The binder covers a largely helical surface of MraZ, a transcriptional regulator from Deferribacterales. Hydrophobic side chains there are bordered by loops, a lysine-rich stretch and an acidic helix. All structures and binding changes described here are computed, not measured: they reflect how a structure prediction model rates each variant's interface.

Target sequence: MKITSSFKGKSVHTINESGRISIPAKFRDVLKTKYNEDSLVLVNLGKYLAAYPVKEWEKVESKFEENPPKNKQAAKLMRKLFSTAEDCSLDRLGRILIPPHLRNGVGLNGECVIVGMMNKIEIWPKDVWESEVEDTDMSTLMEEINDIYPEITL

Starting nanobody (VHH): QVQLVESGGGLVQPGGSLRLSCAASGFRFRLYAMTWVRQAPGKGPEWIATIYALGITVYDDSTKGRFTISRDNAKNTLYLQMTSLKPEDTALYYCAKSKKPSWLDFNLELDYRGPGTQVTVSS

Folding the sequences together gives this model.
């Protein structure tokens, strides 16, 4: 049915001095055709920004509402994540403006890797992507996947 | 098997500083959230700070601005830099790991802790 209905693949892009970065055309196509949206919700996840379609971010919000923080640690994480969340609209050239606090929060200031992760987009500083993902060999990554998702056979 | 070993505790005067270390082995350290907890005699455990796999940190209000949690994934080591120490900071400090390898598990469950290192702040 919807083989092209998810964000997949990666590409290298440059964030300009004003803080604008192009979103790949194929990702803009998914946003338009699957979600009927022209905005992304950007969130600081420490080493990279996640960019969600609004409808996908609403699902994240619903999970927090259904399973609220049970202790101080969880409550502080929730406040930290939600306080960074920003709606970023696509302009006519297919770019988004990433606010300074989000750019500075993960160190975006030049080349970025934009990668599709099924229901969301990730925006990484290129050097961080290379050190965290590309410099790690496949056997290590497979062990990490098995640790994280023991129920999923790959 | 999973091992967590704390060090760096000791006797220090009020206003002093200490750096605690937690050496980890037996699991893929970089994938887990790590937590510092302290326990004073006659009191329950008190959460101090957590650092997640992707580097996000959260702190209890009582130590915010004085304590800094950090990690070195290449050395499988967790740190707690403590400054402006007060007598009420006197406690056994131990590190703990999250049960699941999760970057964003906001309701963390902890499964292993170390034996702890004693911090004593007295004049």

Numbering is sequential along each chain and follows no antibody scheme. Each design mutates the template, meaning the best design so far.

## Design 1

What happens with V58P in CDR2 and L108I in CDR3? The binder's V58 rests against target K76 and L77, and its L108 against Q73.

The design ranks far worse, and has no reliable pose from which to read contacts. Proline removes a backbone NH and may distort CDR2, though its effect is not isolated.

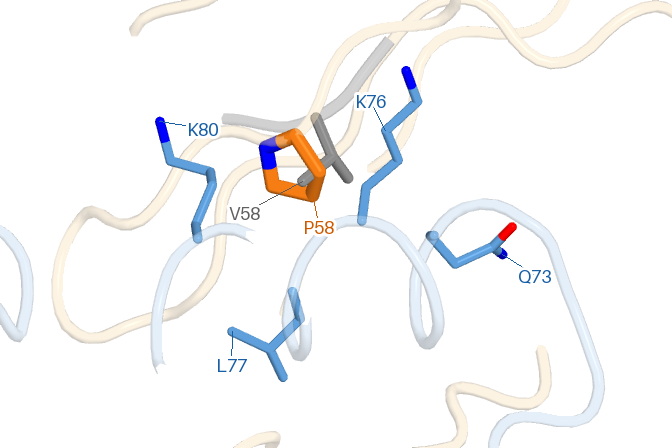
V58P near target Q73, K76, L77 and K80, with the old side chain gray, the new one orange and target residues blue. The close-ups each come from a single predicted structure, whose polar contacts are dashed; the text counts only contacts that most of the models share.

## Design 2

How do L54W, V58K and P101H fare? In CDR2, L54 touches target Y48 and V58 meets K76 and L77; in CDR3, P101 lies against D147 and I148.

Predicted affinity is much lower, and the binder cannot be placed with confidence. Putting a lysine beside target K76 could contribute through charge repulsion.

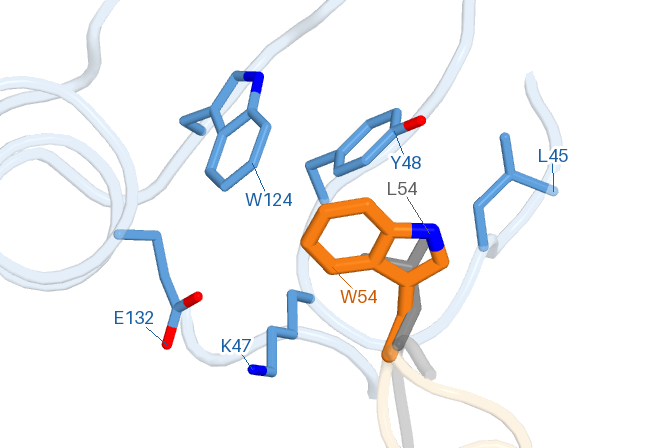
L54W, overlaid on the earlier pose, near target K47, Y48 and W124.

## Design 3

What follows from A53D, Y59N and N107T? CDR2's A53 and Y59 only graze target K47 and K76, while CDR3's N107 hydrogen-bonds to the target backbone at P68 and K70.

This design comes out behind in the prediction. N59 gains a backbone hydrogen bond to K76, but D53 and T107 hold no steady contact, and binder Y52 and F106 lose their bonds to Q73. Releasing the target loop is a plausible cause.

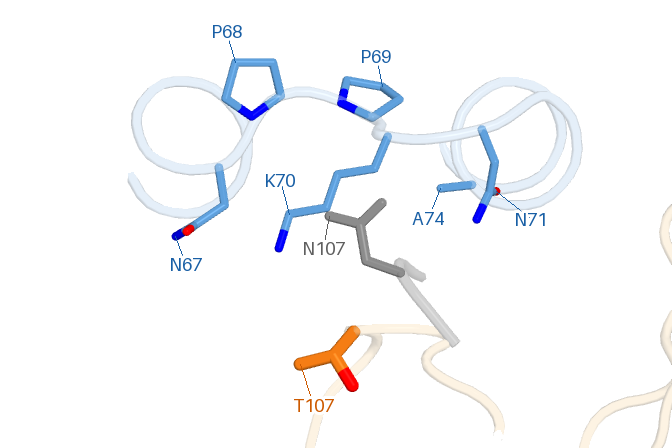
N107T beside the target loop from N67 to N71.

## Design 4

Where do L54Y, V58L and N107L leave the binder? The original residues contact target Y48, the K76/L77 pair and the P68/K70 backbone, respectively.

They are predicted to diminish binding sharply. Y54 reaches L45 and the K47 backbone, and L58 adds Q73 and K80, but L107 merely brushes N67. Leucine's side chain cannot hydrogen-bond, a loss that may outweigh the added packing.

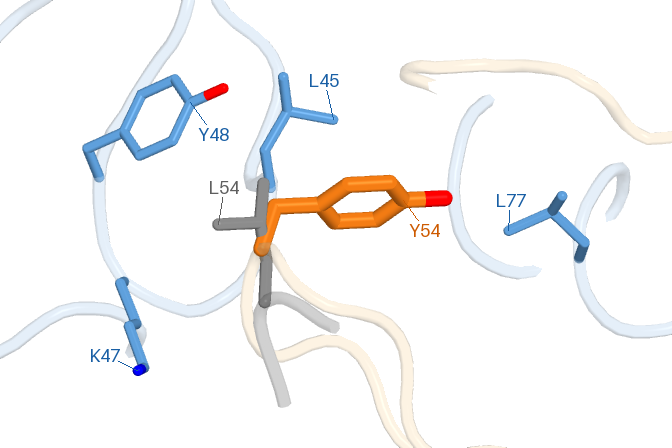
L54Y among target L45, K47, Y48 and L77.

## Design 5

What do R28L, P101Y and N107M do? CDR1's R28 forms a salt bridge with target E143, P101 touches D147 and I148, and N107 holds the loop at P68 and K70.

The design falls far behind in the prediction, with no dependable pose. Lost polar contacts or added bulk at 101 could be responsible.

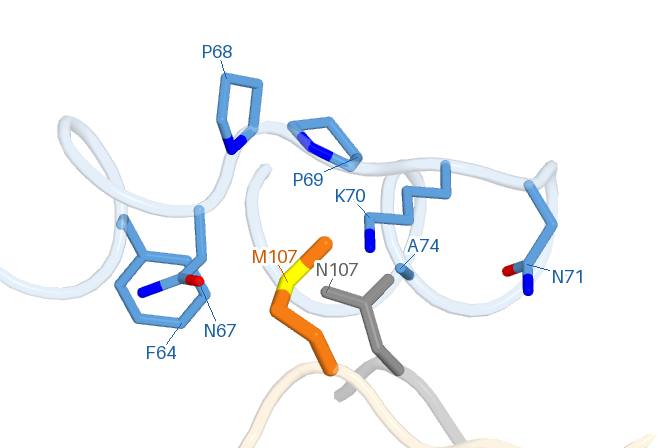
N107M near target F64, P68, K70 and A74.

## Design 6

How does the interface respond to L54F, I56L and F106I? L54 touches target Y48, and I56 lies against L45, L77 and K80. In CDR3, F106 meets F64 and bonds through its backbone to Q73.

Predicted affinity is higher, and this becomes the template. F54 contacts L45 and the K47 backbone, while L56 touches L45, G46, K80 and L81. I106 keeps the earlier contacts and adds P69 and L77. Together, the new shapes seem to fit the hydrophobic surface better.

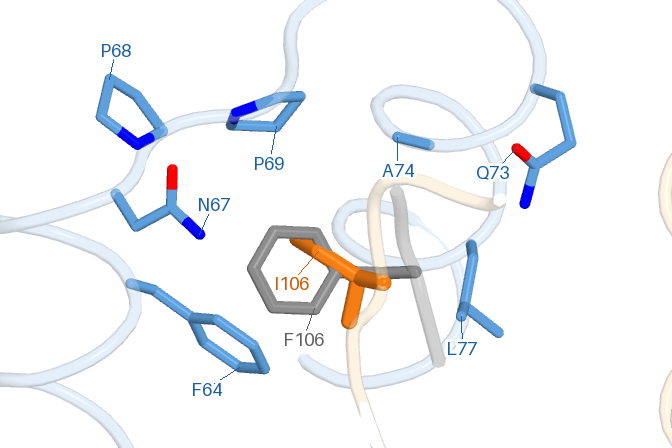
F106I among target F64, P69, Q73 and L77.

## Design 7

What comes of Y52F, T57A and N107D? CDR2's Y52 hydrogen-bonds to target Q73 and touches L77, the T57 backbone bonds to K80, and N107 grips the P68–K70 loop.

The result ranks much worse. A57 keeps its bond, but F52 retains only L77, and D107 trades its contacts for a backbone bond to N71. Both the tyrosine hydroxyl and the asparagine amide can donate hydrogen bonds, so losing them probably matters.

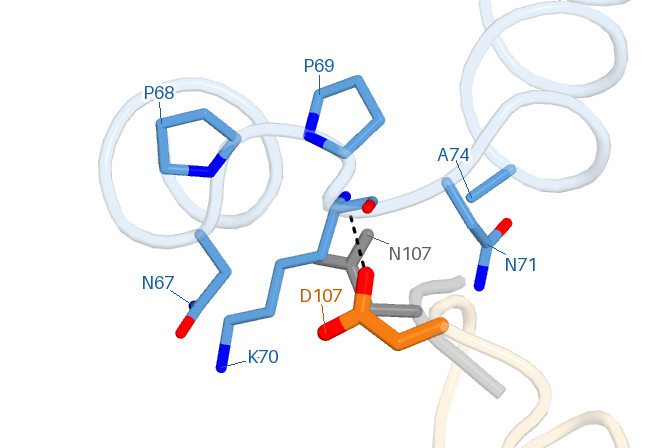
N107D beside target P68, K70 and N71.

## Design 8

What is the effect of L31Y, F54L and I106W? CDR1's L31 touches target E144 and D147, F54 meets L45 and K47, and I106 sits against F64, P69 and L77.

Predicted affinity is about the same, so the template stays. Y31 hydrogen-bonds to E144, L54 returns to Y48, and W106 reaches F64, M78 and the N67 backbone. These gains may be offset by binder R30 losing its salt bridge to E144.

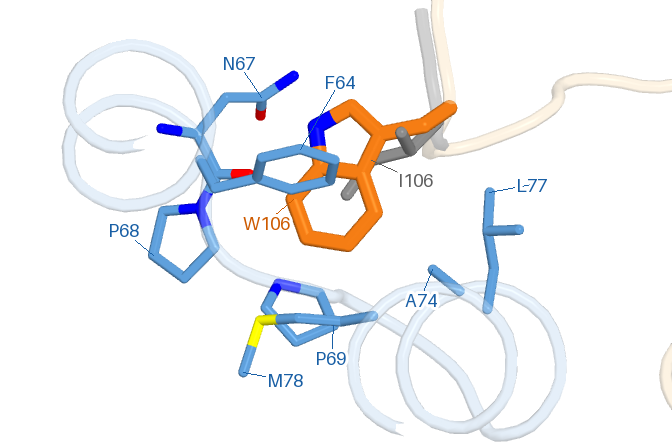
I106W near target F64, N67 and M78.

## Design 9

How do L31F, Y52F and I106F compare with the template? There, L31 contacts target E144 and D147, Y52 bonds to Q73, and I106 touches F64, P69 and L77.

They rank worse. F31 lies against E144 and I148, F106 against F64 and L77, and F52 against L77 alone. Hydrogen bonds to Q73 disappear at both 52 and 106, a likely part of the cost.

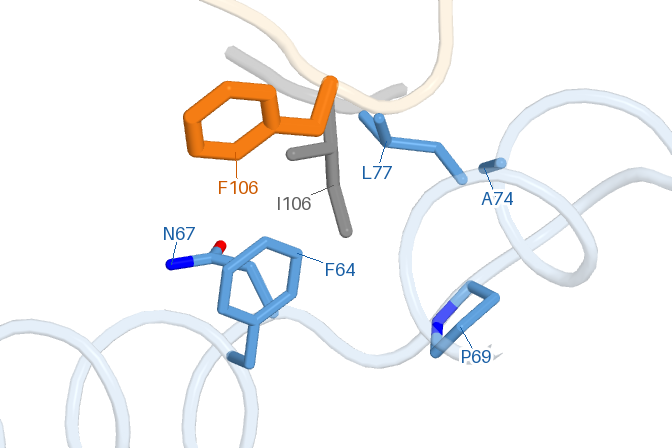
I106F near target F64, P69 and L77.

## Design 10

What changes with T57E, Y59W and N107W? T57 and Y59 bond through their backbones to target K80 and K76, and N107 bonds to P68 and K70.

Predicted affinity is lower. E57 keeps its bond, while W59 only skims K76. W107 spreads over F64, N67–P69 and A74 and bonds to the N67 backbone, but binder I106 loses P69 and Q73. The large ring may unsettle its neighbour.

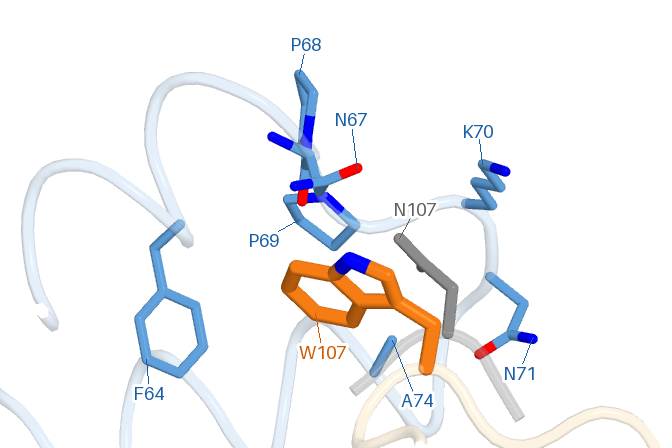
N107W with target F64, N67, P68, P69 and A74.

## Design 11

Where do R28Y, Y59V and L108I rank? R28 now forms salt bridges with target E143 and D147, Y59's backbone bonds to K76, and L108 touches Q73.

The prediction is roughly level, and the template is kept. Y28 rests on E144, V59 hardly reaches K76, and I108 still meets Q73. R28's salt bridges appear dispensable, although new bonds from binder D105 and N107 to N67 may compensate.

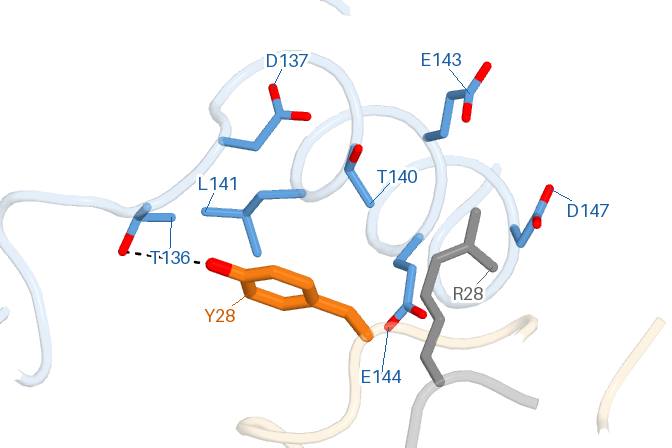
R28Y near target E143, E144 and D147.

## Design 12

What results from R28S, Y32R and T57I? R28 pairs with target E143 and D147, nearby Y32 has no stable contact, and T57's backbone bonds to K80.

The design comes out ahead in the prediction and becomes the template. S28 hydrogen-bonds to D147, R32 forms a salt bridge with it, and I57 preserves the K80 bond. Position 32 may be a better place from which to present positive charge to the acidic helix.

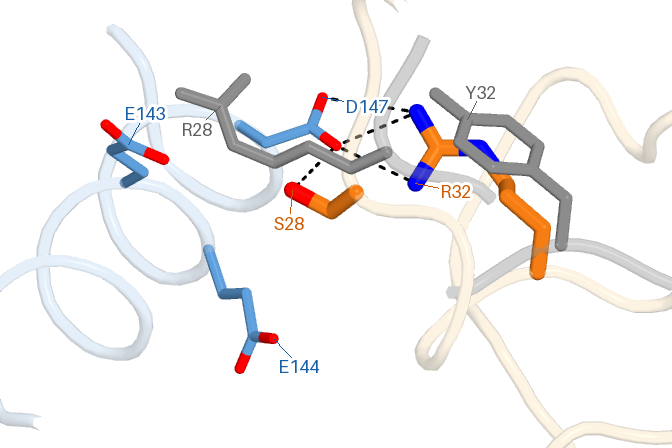
R28S and Y32R beside target E143, E144 and D147.

## Design 13

What difference do G55N and S98A make? CDR2's G55 lightly brushes target L45, G46 and K47, and CDR3's S98 has no lasting contact.

The pair is predicted to boost binding and is carried into the template. N55 rests against K47, and binder F54 shifts from L45 onto K47, W124 and E132. That repacking may explain the gain, but A98, still without steady contact, could act indirectly.

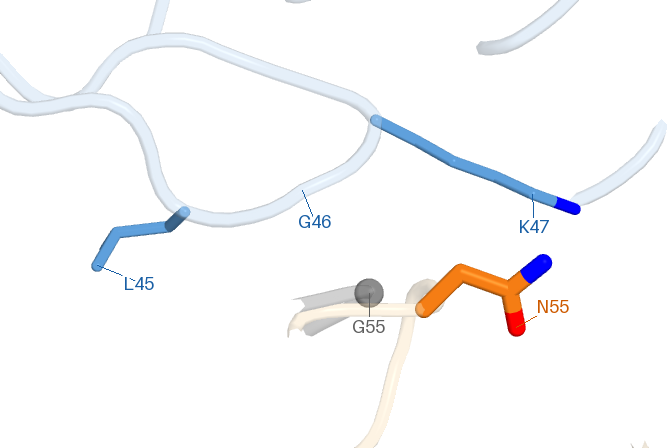
G55N beside target L45, G46 and K47.

## Design 14

How does CDR3 take P101F, W103E and I106H? P101 touches target I148, W103 nestles among L45, W57, V60, F64 and L81, and I106 now meets F64, A74 and M78.

Predicted affinity drops steeply, and no trustworthy pose emerges. Charged or polar side chains are probably costly to bury against this hydrophobic patch.

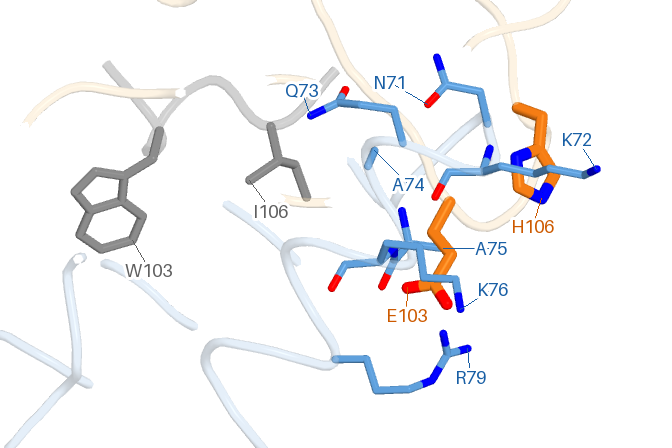
W103E and I106H, overlaid on the earlier pose, with target N71–K76 and R79.

## Design 15

What happens when R32Y, F54L and I57T restore starting residues? R32 pairs with target D147, F54 touches K47, Y48, W124 and E132, and I57's backbone bonds to K80.

This design ranks far worse. T57 keeps the bond, but Y32 loses D147, and L54 lies against L45 and Y48, short of W124 and E132. Since design 8 tolerates L54, the lost salt bridge may matter more, though the templates differ.

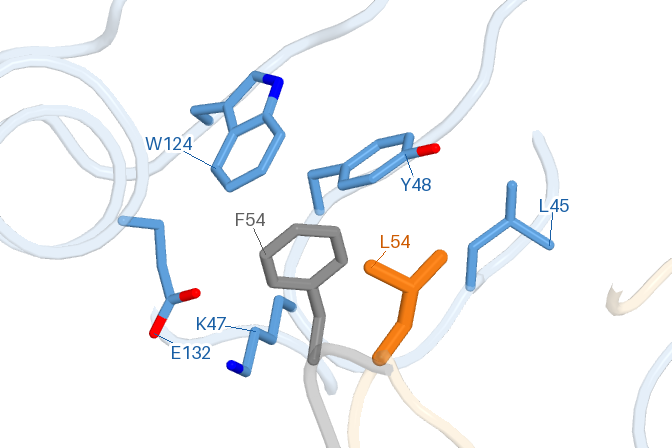
F54L among target L45, K47, Y48, W124 and E132.

## Design 16

What do N55G, W103Y and N107E bring? N55 touches target K47, W103 occupies the hydrophobic patch around F64, and N107 bonds to P68 and K70.

They leave the design far behind in the prediction. G55 makes only glancing contact, Y103 leaves the patch for K120, and E107 bonds to K70 but not P68. The vacated patch and looser hold on the loop are both likely contributors.

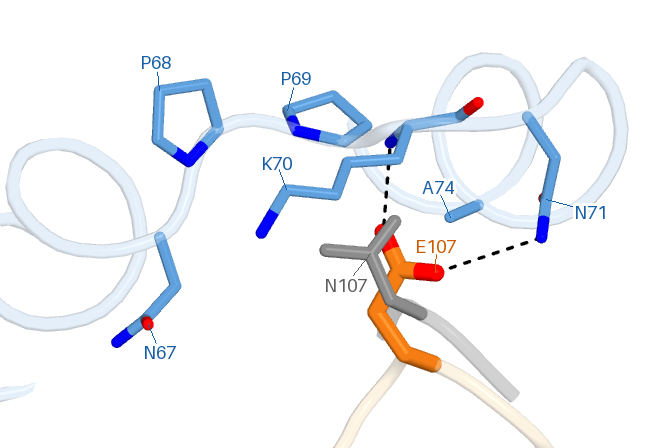
N107E near target P68, K70 and A74.

## Design 17

How do N107Y and L108Q perform? N107 holds the target's P68–K70 loop, and L108 leans on Q73.

Predicted affinity is far lower. Y107 contacts N67 instead, bonding to its backbone, and Q108 finds no steady partner. As in design 10, a bond to N67 seems not to replace those that asparagine makes.

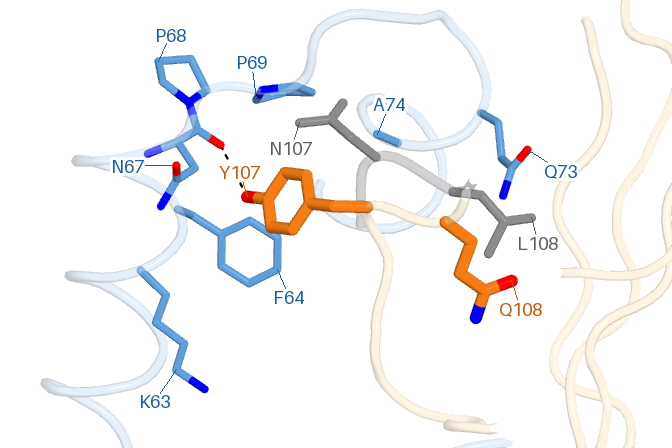
N107Y and L108Q near target N67, P68 and Q73.

## Design 18

What follows from R32Y, F54G and N55G? R32 forms a salt bridge with target D147, F54 touches K47, Y48, W124 and E132, and N55 meets K47.

The design ranks worse. Y32 and G55 scarcely reach the target, and G54 keeps only the backbone bond to K47. Lost charge pairing and packing probably account for this, but the contacts do not clearly explain why the drop is milder than in design 15.

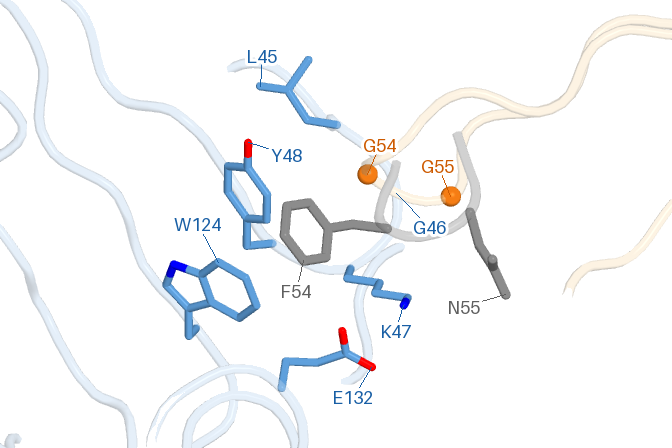
F54G and N55G near target K47, Y48, W124 and E132.

## The overall best

Design 13 is the best, ranking far better than the start. It carries R28S, Y32R, L54F, G55N, I56L, T57I, S98A and F106I.

Final sequence: QVQLVESGGGLVQPGGSLRLSCAASGFSFRLRAMTWVRQAPGKGPEWIATIYAFNLIVYDDSTKGRFTISRDNAKNTLYLQMTSLKPEDTALYYCAKAKKPSWLDINLELDYRGPGTQVTVSS

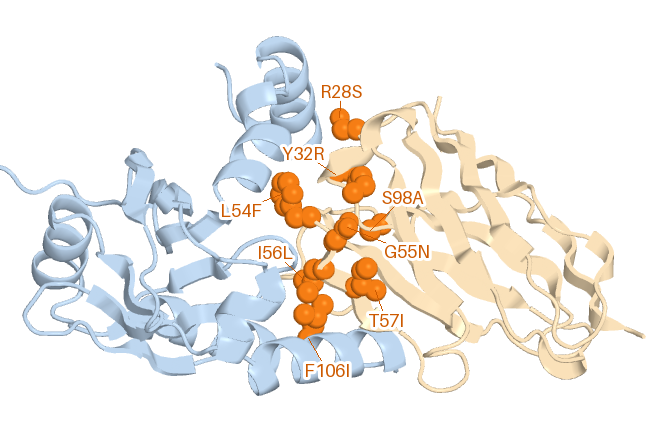
The final complex, with the target pale blue, the binder pale orange and side chains that differ from the start as orange spheres.

## What MraZ wants from a binder

Because the mutations come in groups, preferences at single positions are inferences. The predictions favor a hydrophobic centre: binder W103 and I106 around target F64, L56 and V58 around L77, and F54, next to N55, by Y48 and W124. Position 106 also appears to accept tryptophan.

Around that centre, they favor well-placed polar groups. Binder N107 bonds to the P68 and K70 backbone, Y52 to Q73, and S28 and R32 to D147. R30 also faces acidic target residues, while framework D60 and D61 pair with K72 and K76. Position 57 bonds through its backbone with every side chain tried.

The predictions argue against replacing N107, since every design that does so ranks worse. They also disfavor combinations that remove Y52's hydroxyl or R32's charge, replace V58 or P101, or put more polar side chains into the hydrophobic patch at 103 and 106.